Researcher: The target is a MarR family DNA-binding transcriptional regulator from Roseobacteraceae: MKQGIDDKRRMASVVLLERFVRDIYPIKHSKAIQPLQWSILRYLSEMPADRCEVRWIAEFLGLTRAPVTRAIATLEARNLVRQEINSQDARTKKVVLTEQGLHILASDPIILAAERIRQLSEPDQEQFMKSIRTLALKFGSDESEQY

The starting binder is a nanobody, numbered sequentially rather than by an antibody scheme: EVQLVESGGGLVQAGGSLRLFCAASGFNFGRSDMAWLRQAPGKRREWVADINLLGRTNYADSVKDRFTISRDNAKNTVSLQMNSLKPEDTAIYFCARLNWLSWIIFGDDPEKYYYWGQGTQVTVSS

This is the structural model for those sequences.
């Protein structure tokens, strides 16, 4: 009986996490940067240039290359990124933030979402961050190479 | 392209002071967390101090109360004021931009900062 109640509370907690993530991103159709596009922009702002190829972006995000390639094409059409193609090695493409792409990151909705974590007590923040990292690294059962 | 250029290193006698500077370009400096690390001969790079985008600072115990990290967002610079220098402070000092996404993979490992300057040598003679 107690075990069954705790199992349902764990399921309900995942439902709450799902809601928390959904509420991060505004739904403004014509101007909205989509969640995957935000993830790519964040990656490009943080990683060294030699790690800014589609294969490394996809590996870090836990995605196949196809959705990442499509998202990059959309970002390029919006002048938020550009691609550099090596004419001597077509397998080598580097994705680079434009100045406009760099500036839009100041409006990244993850910033305000992260502030909600700061509203917890310091011990609760520490425990939450440790727990979510542990769960996220094991949840996919993926042992891919590091970025 | 991200660039971090350190300067201000040199030779100084024990008890002296030195101020290091880091000029940053190619990223949104005002939204970035910045750090100083150092590497003594034959040793691993060690974290010295950091300063977040809001100006909050943290220091290694070995330099606490002697070193002060600061930032100037108008000039895109980070500084490290080093007072009461000791021979054990002798090292190459590196400016670094903290990569908060690498925390996902590596946790709090400071050796996993992705953008390092070339470093500036500080030598403290006894």
């Amino acid at each position: 009986m107690k075990q069954g109640i705790d199992d349902k509370r764990r399921m309900a907690s995942v439902v709450l996490l799902e809601r928390f993530v959904r509420d991060i991103y505004p739904i403004k159709h014509s101007k909205a940067i989509q969640p995957l596009q935000w993830s790519i922009l964040r990656y490009l702002s943080e990683m060294p240039a030699d790690r800014c190829e589609v294969r490394w972006i996809a590996e870090f995000l836990g995605l196949t290359r196809a959705p990442v390639t499509r998202a990059i094409a959309t970002l390029e059409a919006r002048n938020l990124v550009r691609q550099e193609i090596n004419s001597q090695d077509a397998r080598t493409k580097k994705v680079v933030l434009t100045e406009q792409g760099l500036h839009i990151l100041a409006s990244d909705p993850i910033i305000l979402a992260a502030e909600r974590i700061r509203q917890l007590s310091e011990p609760d923040q520490e425990q939450f961050m440790k727990s979510i990292r542990t769960l996220a690294l094991k949840f996919g059962s993926d042992e891919s190479e590091q970025y | 392209e991200v660039q971090l250029v350190e300067s201000g290193g040199g030779l100084v006698q024990a008890g002296g002071s030195l101020r290091l500077f880091c000029a940053a370009s190619g990223f949104n400096f005002g939204r970035s967390d910045m750090a100083w690390l150092r590497q003594a001969p034959g040793k691993r790079r060690e974290w010295v101090a950091d300063i977040n985008l809001l100006g909050r600072t943290n220091y290694a115990d070995s330099v606490k109360d002697r070193f002060t990290i600061s930032r100037d967002n108008a000039k895109n610079t980070v500084s490290l004021q080093m007072n009461s220098l000791k021979p054990e402070d002798t090292a190459i000092y590196f400016c670094a931009r903290l990569n908060w996404l690498s925390w996902i993979i590596f946790g709090d490992d400071p050796e996993k900062y992705y953008y390092w300057g070339q470093g500036t040598q500080v030598t403290v003679s006894s």

How does it sit?

Modeller: Its CDR3 loop makes most of the contacts, lying against target R42, E46, M47, P48 and F60 and reaching M129 and R133. CDR1 meets target L102 and A106, and CDR2 lies near target R118. All structures and outcomes here are computed, not measured. Each mutant is compared with the template, the best design so far.

Researcher: Binder F106 rests on target Y147, G107 grazes target R133, and Y114 lies against target M47 and P48. Do F106→Y, G107→Q and Y114→P gain affinity?

Modeller: No, predicted affinity falls sharply. The mutant cannot be placed reliably, so no contacts explain it. Adding proline or losing glycine may distort CDR3.

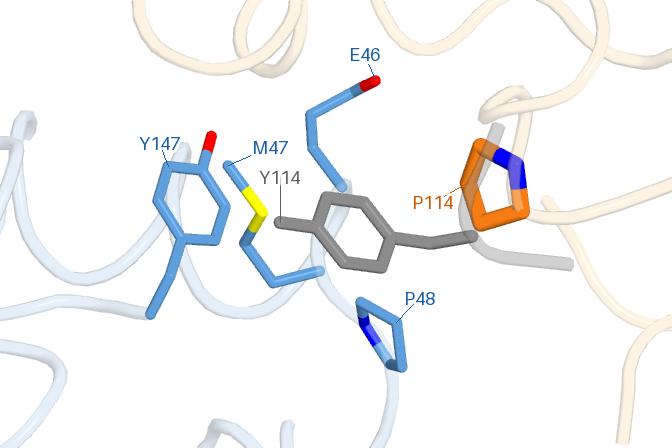
Binder Y114→P, old side chain gray and new orange, with target E46, M47, P48 and Y147 in blue. Only one of the repeated predictions is pictured each time, with dashes for its possible hydrogen bonds; some don't hold up in repeat predictions, and the text doesn't count them.

Researcher: Binder L98 skims target E46, and S102 has no regular partner. Is the L98→K, S102→K mutant tighter or looser?

Modeller: Neither; predicted affinity roughly matches the template. Neither lysine finds a salt bridge, which may explain the lack of gain, and binder R97 loses its hydrogen bond to target S45.

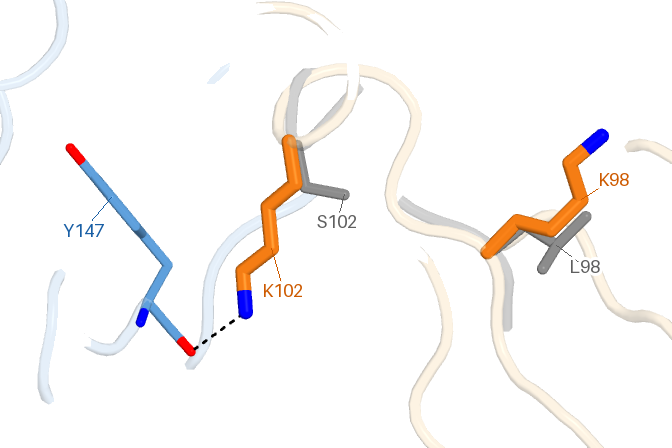
Binder S102→K and L98→K, with target Y147.

Researcher: Binder R31 hydrogen-bonds to the target A106 backbone, I105 contacts target F60 and R133, and F106 meets target Y147. Would R31→Y, I105→E and F106→Y make a stronger or weaker candidate?

Modeller: Stronger, by prediction, and this becomes the template. Y31 lies against target L105, A106 and D108, hydrogen-bonding to D108. E105 keeps only its backbone bond to target R133, which Y106 grazes. The added CDR1 packing is plausibly responsible, though no mutation is isolated.

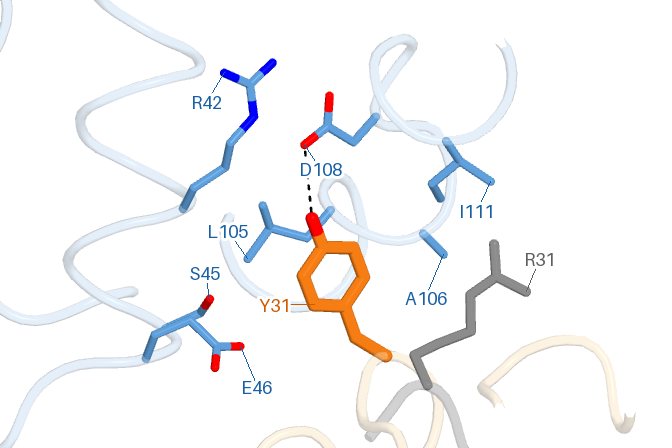
Binder R31→Y, with target L105, A106 and D108.

Researcher: Given those contacts of binder Y31 and E105, would Y31→L and E105→M be worth keeping?

Modeller: Not especially; modelled binding barely changes, so the template stays. L31 loses the bond to target D108 but contacts target L105, A106 and I111, while M105 reaches target F60. Hydrophobic contact may offset the missing bond.

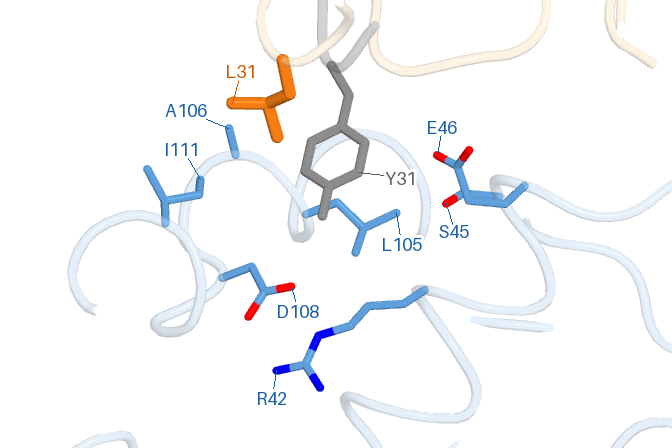
Binder Y31→L, with target L105, A106, D108 and I111.

Researcher: Binder N28 and N99 touch target L102 and E46 respectively, bonding to their backbones; binder S102 lacks a partner. Would the N28→P, N99→R, S102→A mutant bind less well?

Modeller: No, it is predicted to bind better, and becomes the template. P28 nestles against target S45, L102 and L105. R99 and A102 only brush target E46, but binder L101 gains a backbone bond to it. Proline's nonpolar ring may suit the leucines, and CDR3 may settle better.

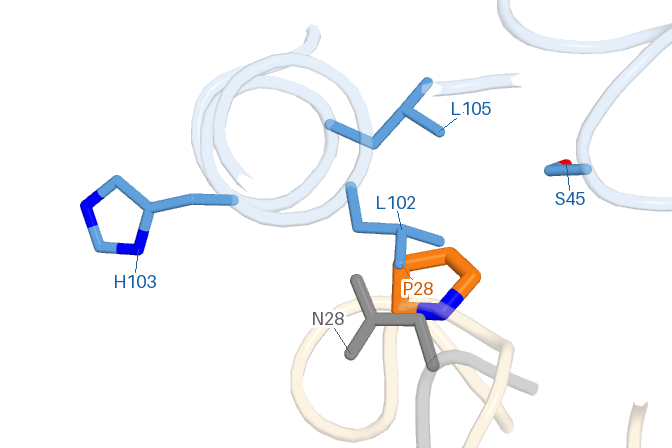
Binder N28→P, with target S45, L102, H103 and L105.

Researcher: Binder Y31 bonds to target D108, R56 forms a salt bridge with target E115 beside R118, and W100 contacts target R42 and E46. Do Y31→R, R56→I and W100→F raise affinity?

Modeller: No, they reduce predicted affinity. R31 pairs with target D108 but approaches the positive target R42. I56 loses the salt bridge, F100 leaves target R42, and binder E105 loses its backbone bond. Repulsion and lost contacts could both contribute.

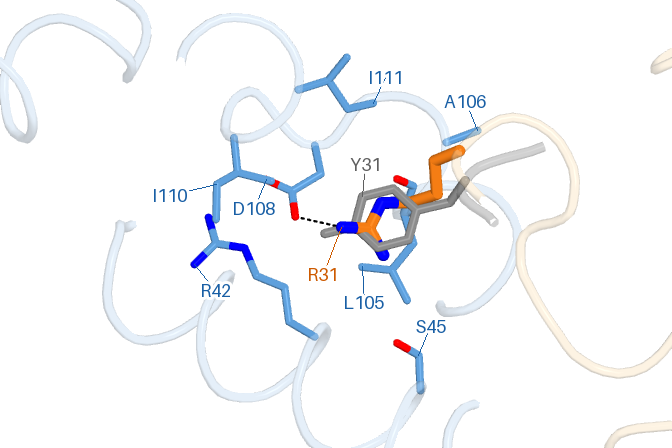
Binder Y31→R, with target R42, L105 and D108.

Researcher: Binder P28 sits against target S45, L102 and L105, L53 meets target I111, and G107 skims target R133. Is binding tighter or looser with P28→T, L53→Y and G107→K?

Modeller: Looser, as modelled. T28 trades proline's contacts for target A106 and a bond to the target L102 backbone. Y53 hardly reaches target I111, and K107 puts positive charge against target R133. Poorer packing and repulsion are plausible causes.

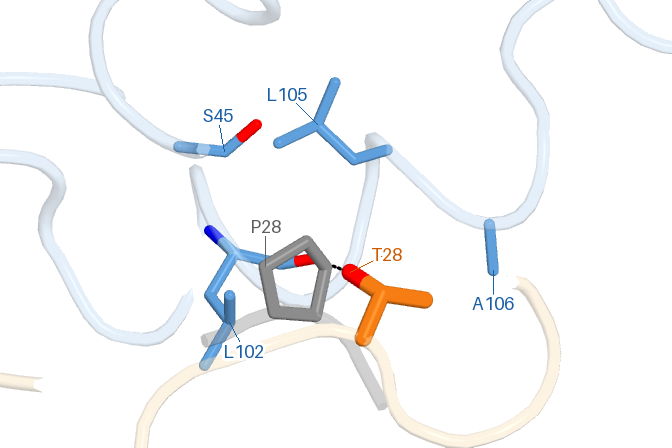
Binder P28→T, with target S45, L102, L105 and A106.

Researcher: Binder W100 leans on target R42 and E46, while Y113 has no lasting contact. Would W100→F with Y113→N be stronger or weaker?

Modeller: Stronger, the prediction suggests, and both enter the template. F100 keeps its packing and backbone bond with target E46, and N113 stays unengaged. Binder L54 gains contact with target I111, while R97 loses its salt bridge to target E46. These contacts don't clearly explain the gain.

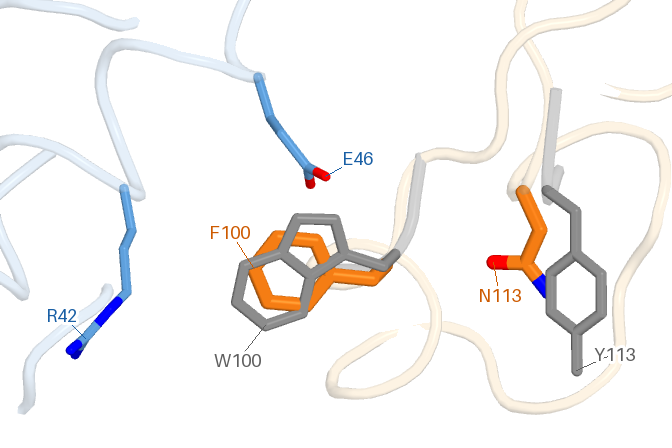
Binder W100→F and Y113→N, with target R42 and E46.

Researcher: Binder R56 pairs with target E115 beside R118, and E105's backbone bonds to target R133. Are R56→Y and E105→L worth adopting?

Modeller: Not especially; computed binding hardly moves, and the template stands. Y56 lies against target E115 and R118, and L105 adds contact with target F60. Losing an attraction and a repulsion together may roughly cancel.

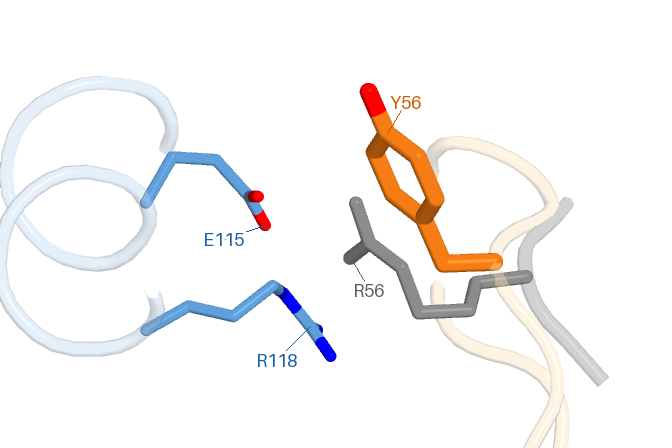
Binder R56→Y, with target E115 and R118.

Researcher: Binder L54 touches target I111 and E115, R99 grazes target E46 and M47, and L101 sits among target E46, M47 and F60. Would L54→Y, R99→Y and L101→Y weaken binding?

Modeller: Yes, predicted binding is far weaker. Y54 keeps only target I111, Y99 rests on target E46, and Y101 exchanges target M47 for Y43, losing its backbone bond. The rings may fit poorly where leucines sat.

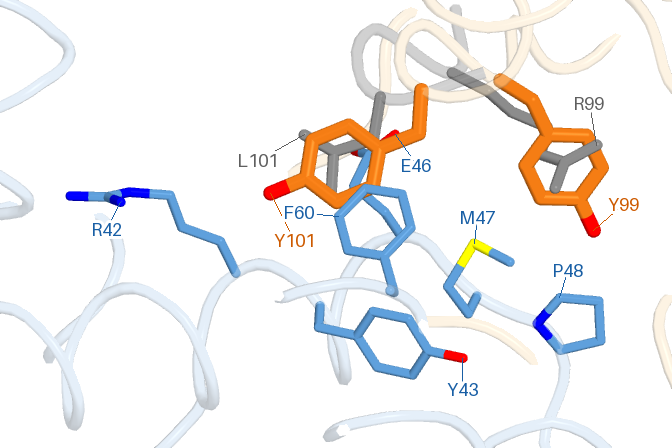
Binder L101→Y and R99→Y, with target Y43, E46, M47 and F60.

Researcher: From those same leucine contacts, and with binder R56 paired to target E115, do L54→Y, R56→K and L101→F improve affinity?

Modeller: No, expected affinity drops greatly. Y54 only skims the target and K56 disengages, although F101 contacts target R42, Y43, E46 and F60 and keeps its backbone bond. Again the leucines seem preferable to rings, but their effects aren't separated.

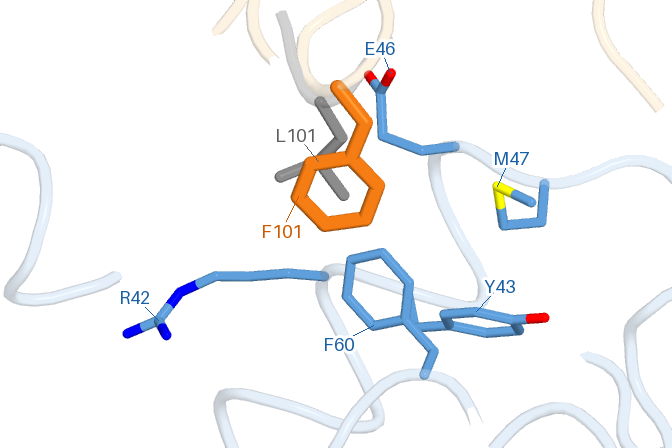
Binder L101→F, with target R42, Y43, E46 and F60.

Researcher: Binder L53 meets target I111, R97 touches target E46 and bonds to the target S45 backbone, and G107 brushes target R133. Is the L53→N, R97→W, G107→Y mutant tighter or looser?

Modeller: Much looser, by prediction. N53 and W97 still touch target I111 and E46 respectively, and Y107 leans on target R133. However, the S45 bond disappears, as does binder E105's backbone bond. Added bulk apparently cannot replace them.

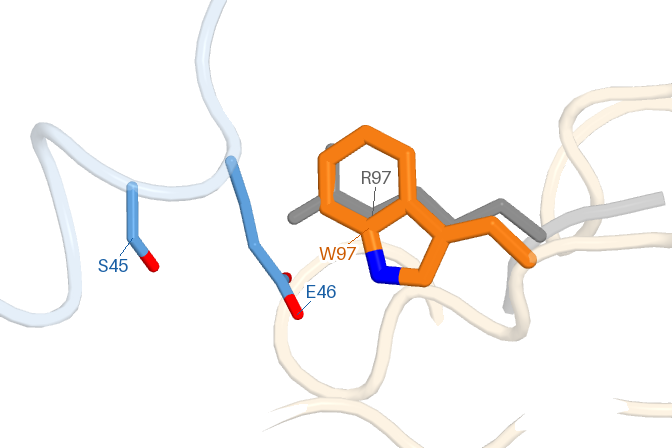
Binder R97→W, with target S45 and E46.

Researcher: Binder R97 bonds to target S45, R99 skims target E46 and M47, and W103 lies against target M129 and R133. Would R97→S, R99→L and W103→S give a stronger or weaker candidate?

Modeller: Far weaker, as modelled. L99 rests on target E46, but S97 loses contact and S103 scarcely reaches target R133. Serine is probably too short at one or both positions.

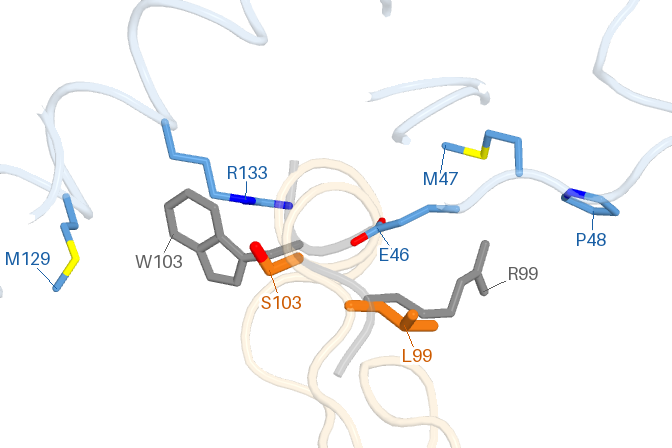
Binder W103→S and R99→L, with target E46, M47, M129 and R133.

Researcher: Binder R56 contacts target E115 and R118, N58 has no consistent partner, and L98 grazes target E46. Would R56→Y, N58→S and L98→V be worth keeping?

Modeller: Yes, predicted binding improves, making this the template. Y56 lies against target E115 and R118, while S58 and V98 add no contacts. At target E46, binder R99 gains packing, A102 gains a backbone bond and F100 loses packing. The neutral R56→Y, E105→L mutant shows the same shifts, so the difference may lie in the accompanying mutations.

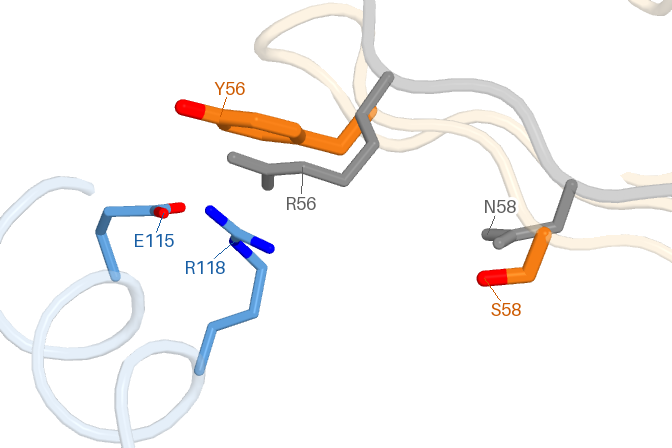
Binder R56→Y and N58→S, with target E115 and R118.

Researcher: Binder Y31 bonds to target D108, W103 contacts target M129 and R133, and Y115 bonds to the target E46 backbone. Would the Y31→F, W103→F, Y115→H mutant bind less well?

Modeller: Yes, far less well in the prediction. F103 keeps tryptophan's partners, but F31 lacks the hydroxyl for target D108, H115 disengages, and binder A102 loses its backbone bond. Since an earlier mutant tolerates losing the D108 bond, that loss alone seems insufficient.

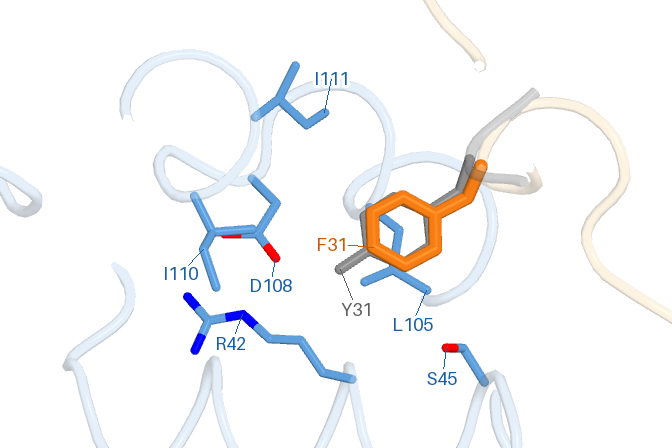
Binder Y31→F, with target S45, L105, D108 and I111.

Researcher: Binder Y56 meets target E115 and R118, R97 bonds to target S45, and W103 rests on target M129 and R133. Do Y56→H, R97→Y and W103→Y gain affinity?

Modeller: No, computed affinity falls steeply. H56 bonds to target E115, and Y103 trades packing against target M129 for a bond to its backbone. Y97 loses contact, and several binder contacts with target E46 vanish. The new bonds seemingly cannot compensate for an unsettled CDR3.

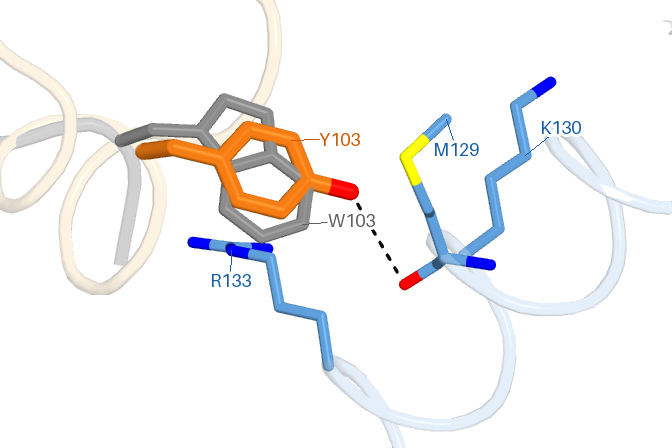
Binder W103→Y, with target M129, K130 and R133.

Researcher: Which design is best overall?

Modeller: The current template, carrying N28→P, R31→Y, R56→Y, N58→S, L98→V, N99→R, W100→F, S102→A, I105→E, F106→Y and Y113→N. It is predicted to bind far better than the start, with a confidently modelled interface: EVQLVESGGGLVQAGGSLRLFCAASGFPFGYSDMAWLRQAPGKRREWVADINLLGYTSYADSVKDRFTISRDNAKNTVSLQMNSLKPEDTAIYFCARVRFLAWIEYGDDPEKNYYWGQGTQVTVSS

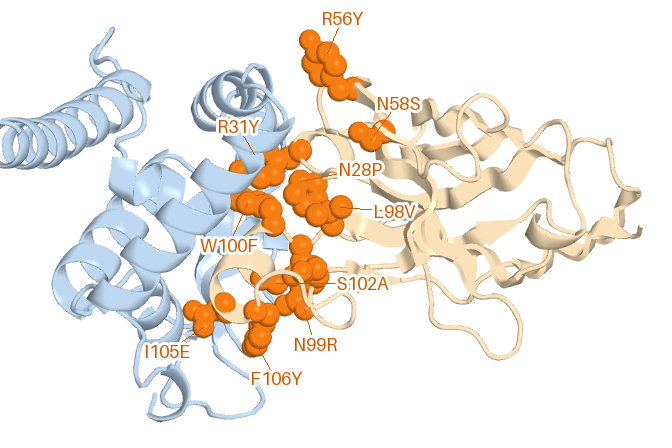
The final complex, target pale blue and binder pale orange, with side chains that differ from the start as orange spheres.

Researcher: What does this target want from a binder?

Modeller: In CDR1, the predictions favor compact, nonpolar P28 against target L102 and L105, and Y31 packing around target D108, where leucine also seems tolerated. In CDR2, they favor leucines at 53 and 54 against target I111, and tyrosine or arginine at 56 beside target E115.

In CDR3, they favor long, polar R97 reaching the target S45 backbone, aliphatic L101 against target M47 and F60, large, aromatic W103 on target M129 and R133, and Y115 bonding to the target E46 backbone. The binder's own backbone holds target E46 through positions 100 to 102, and target R133 through 103 to 105.

They disfavor positive charge near target R42 or R133, aromatic rings at binder 54 and 101 together, and mutants replacing binder R97, W103 or G107. Because the mutations come in groups, each single-position preference remains an inference.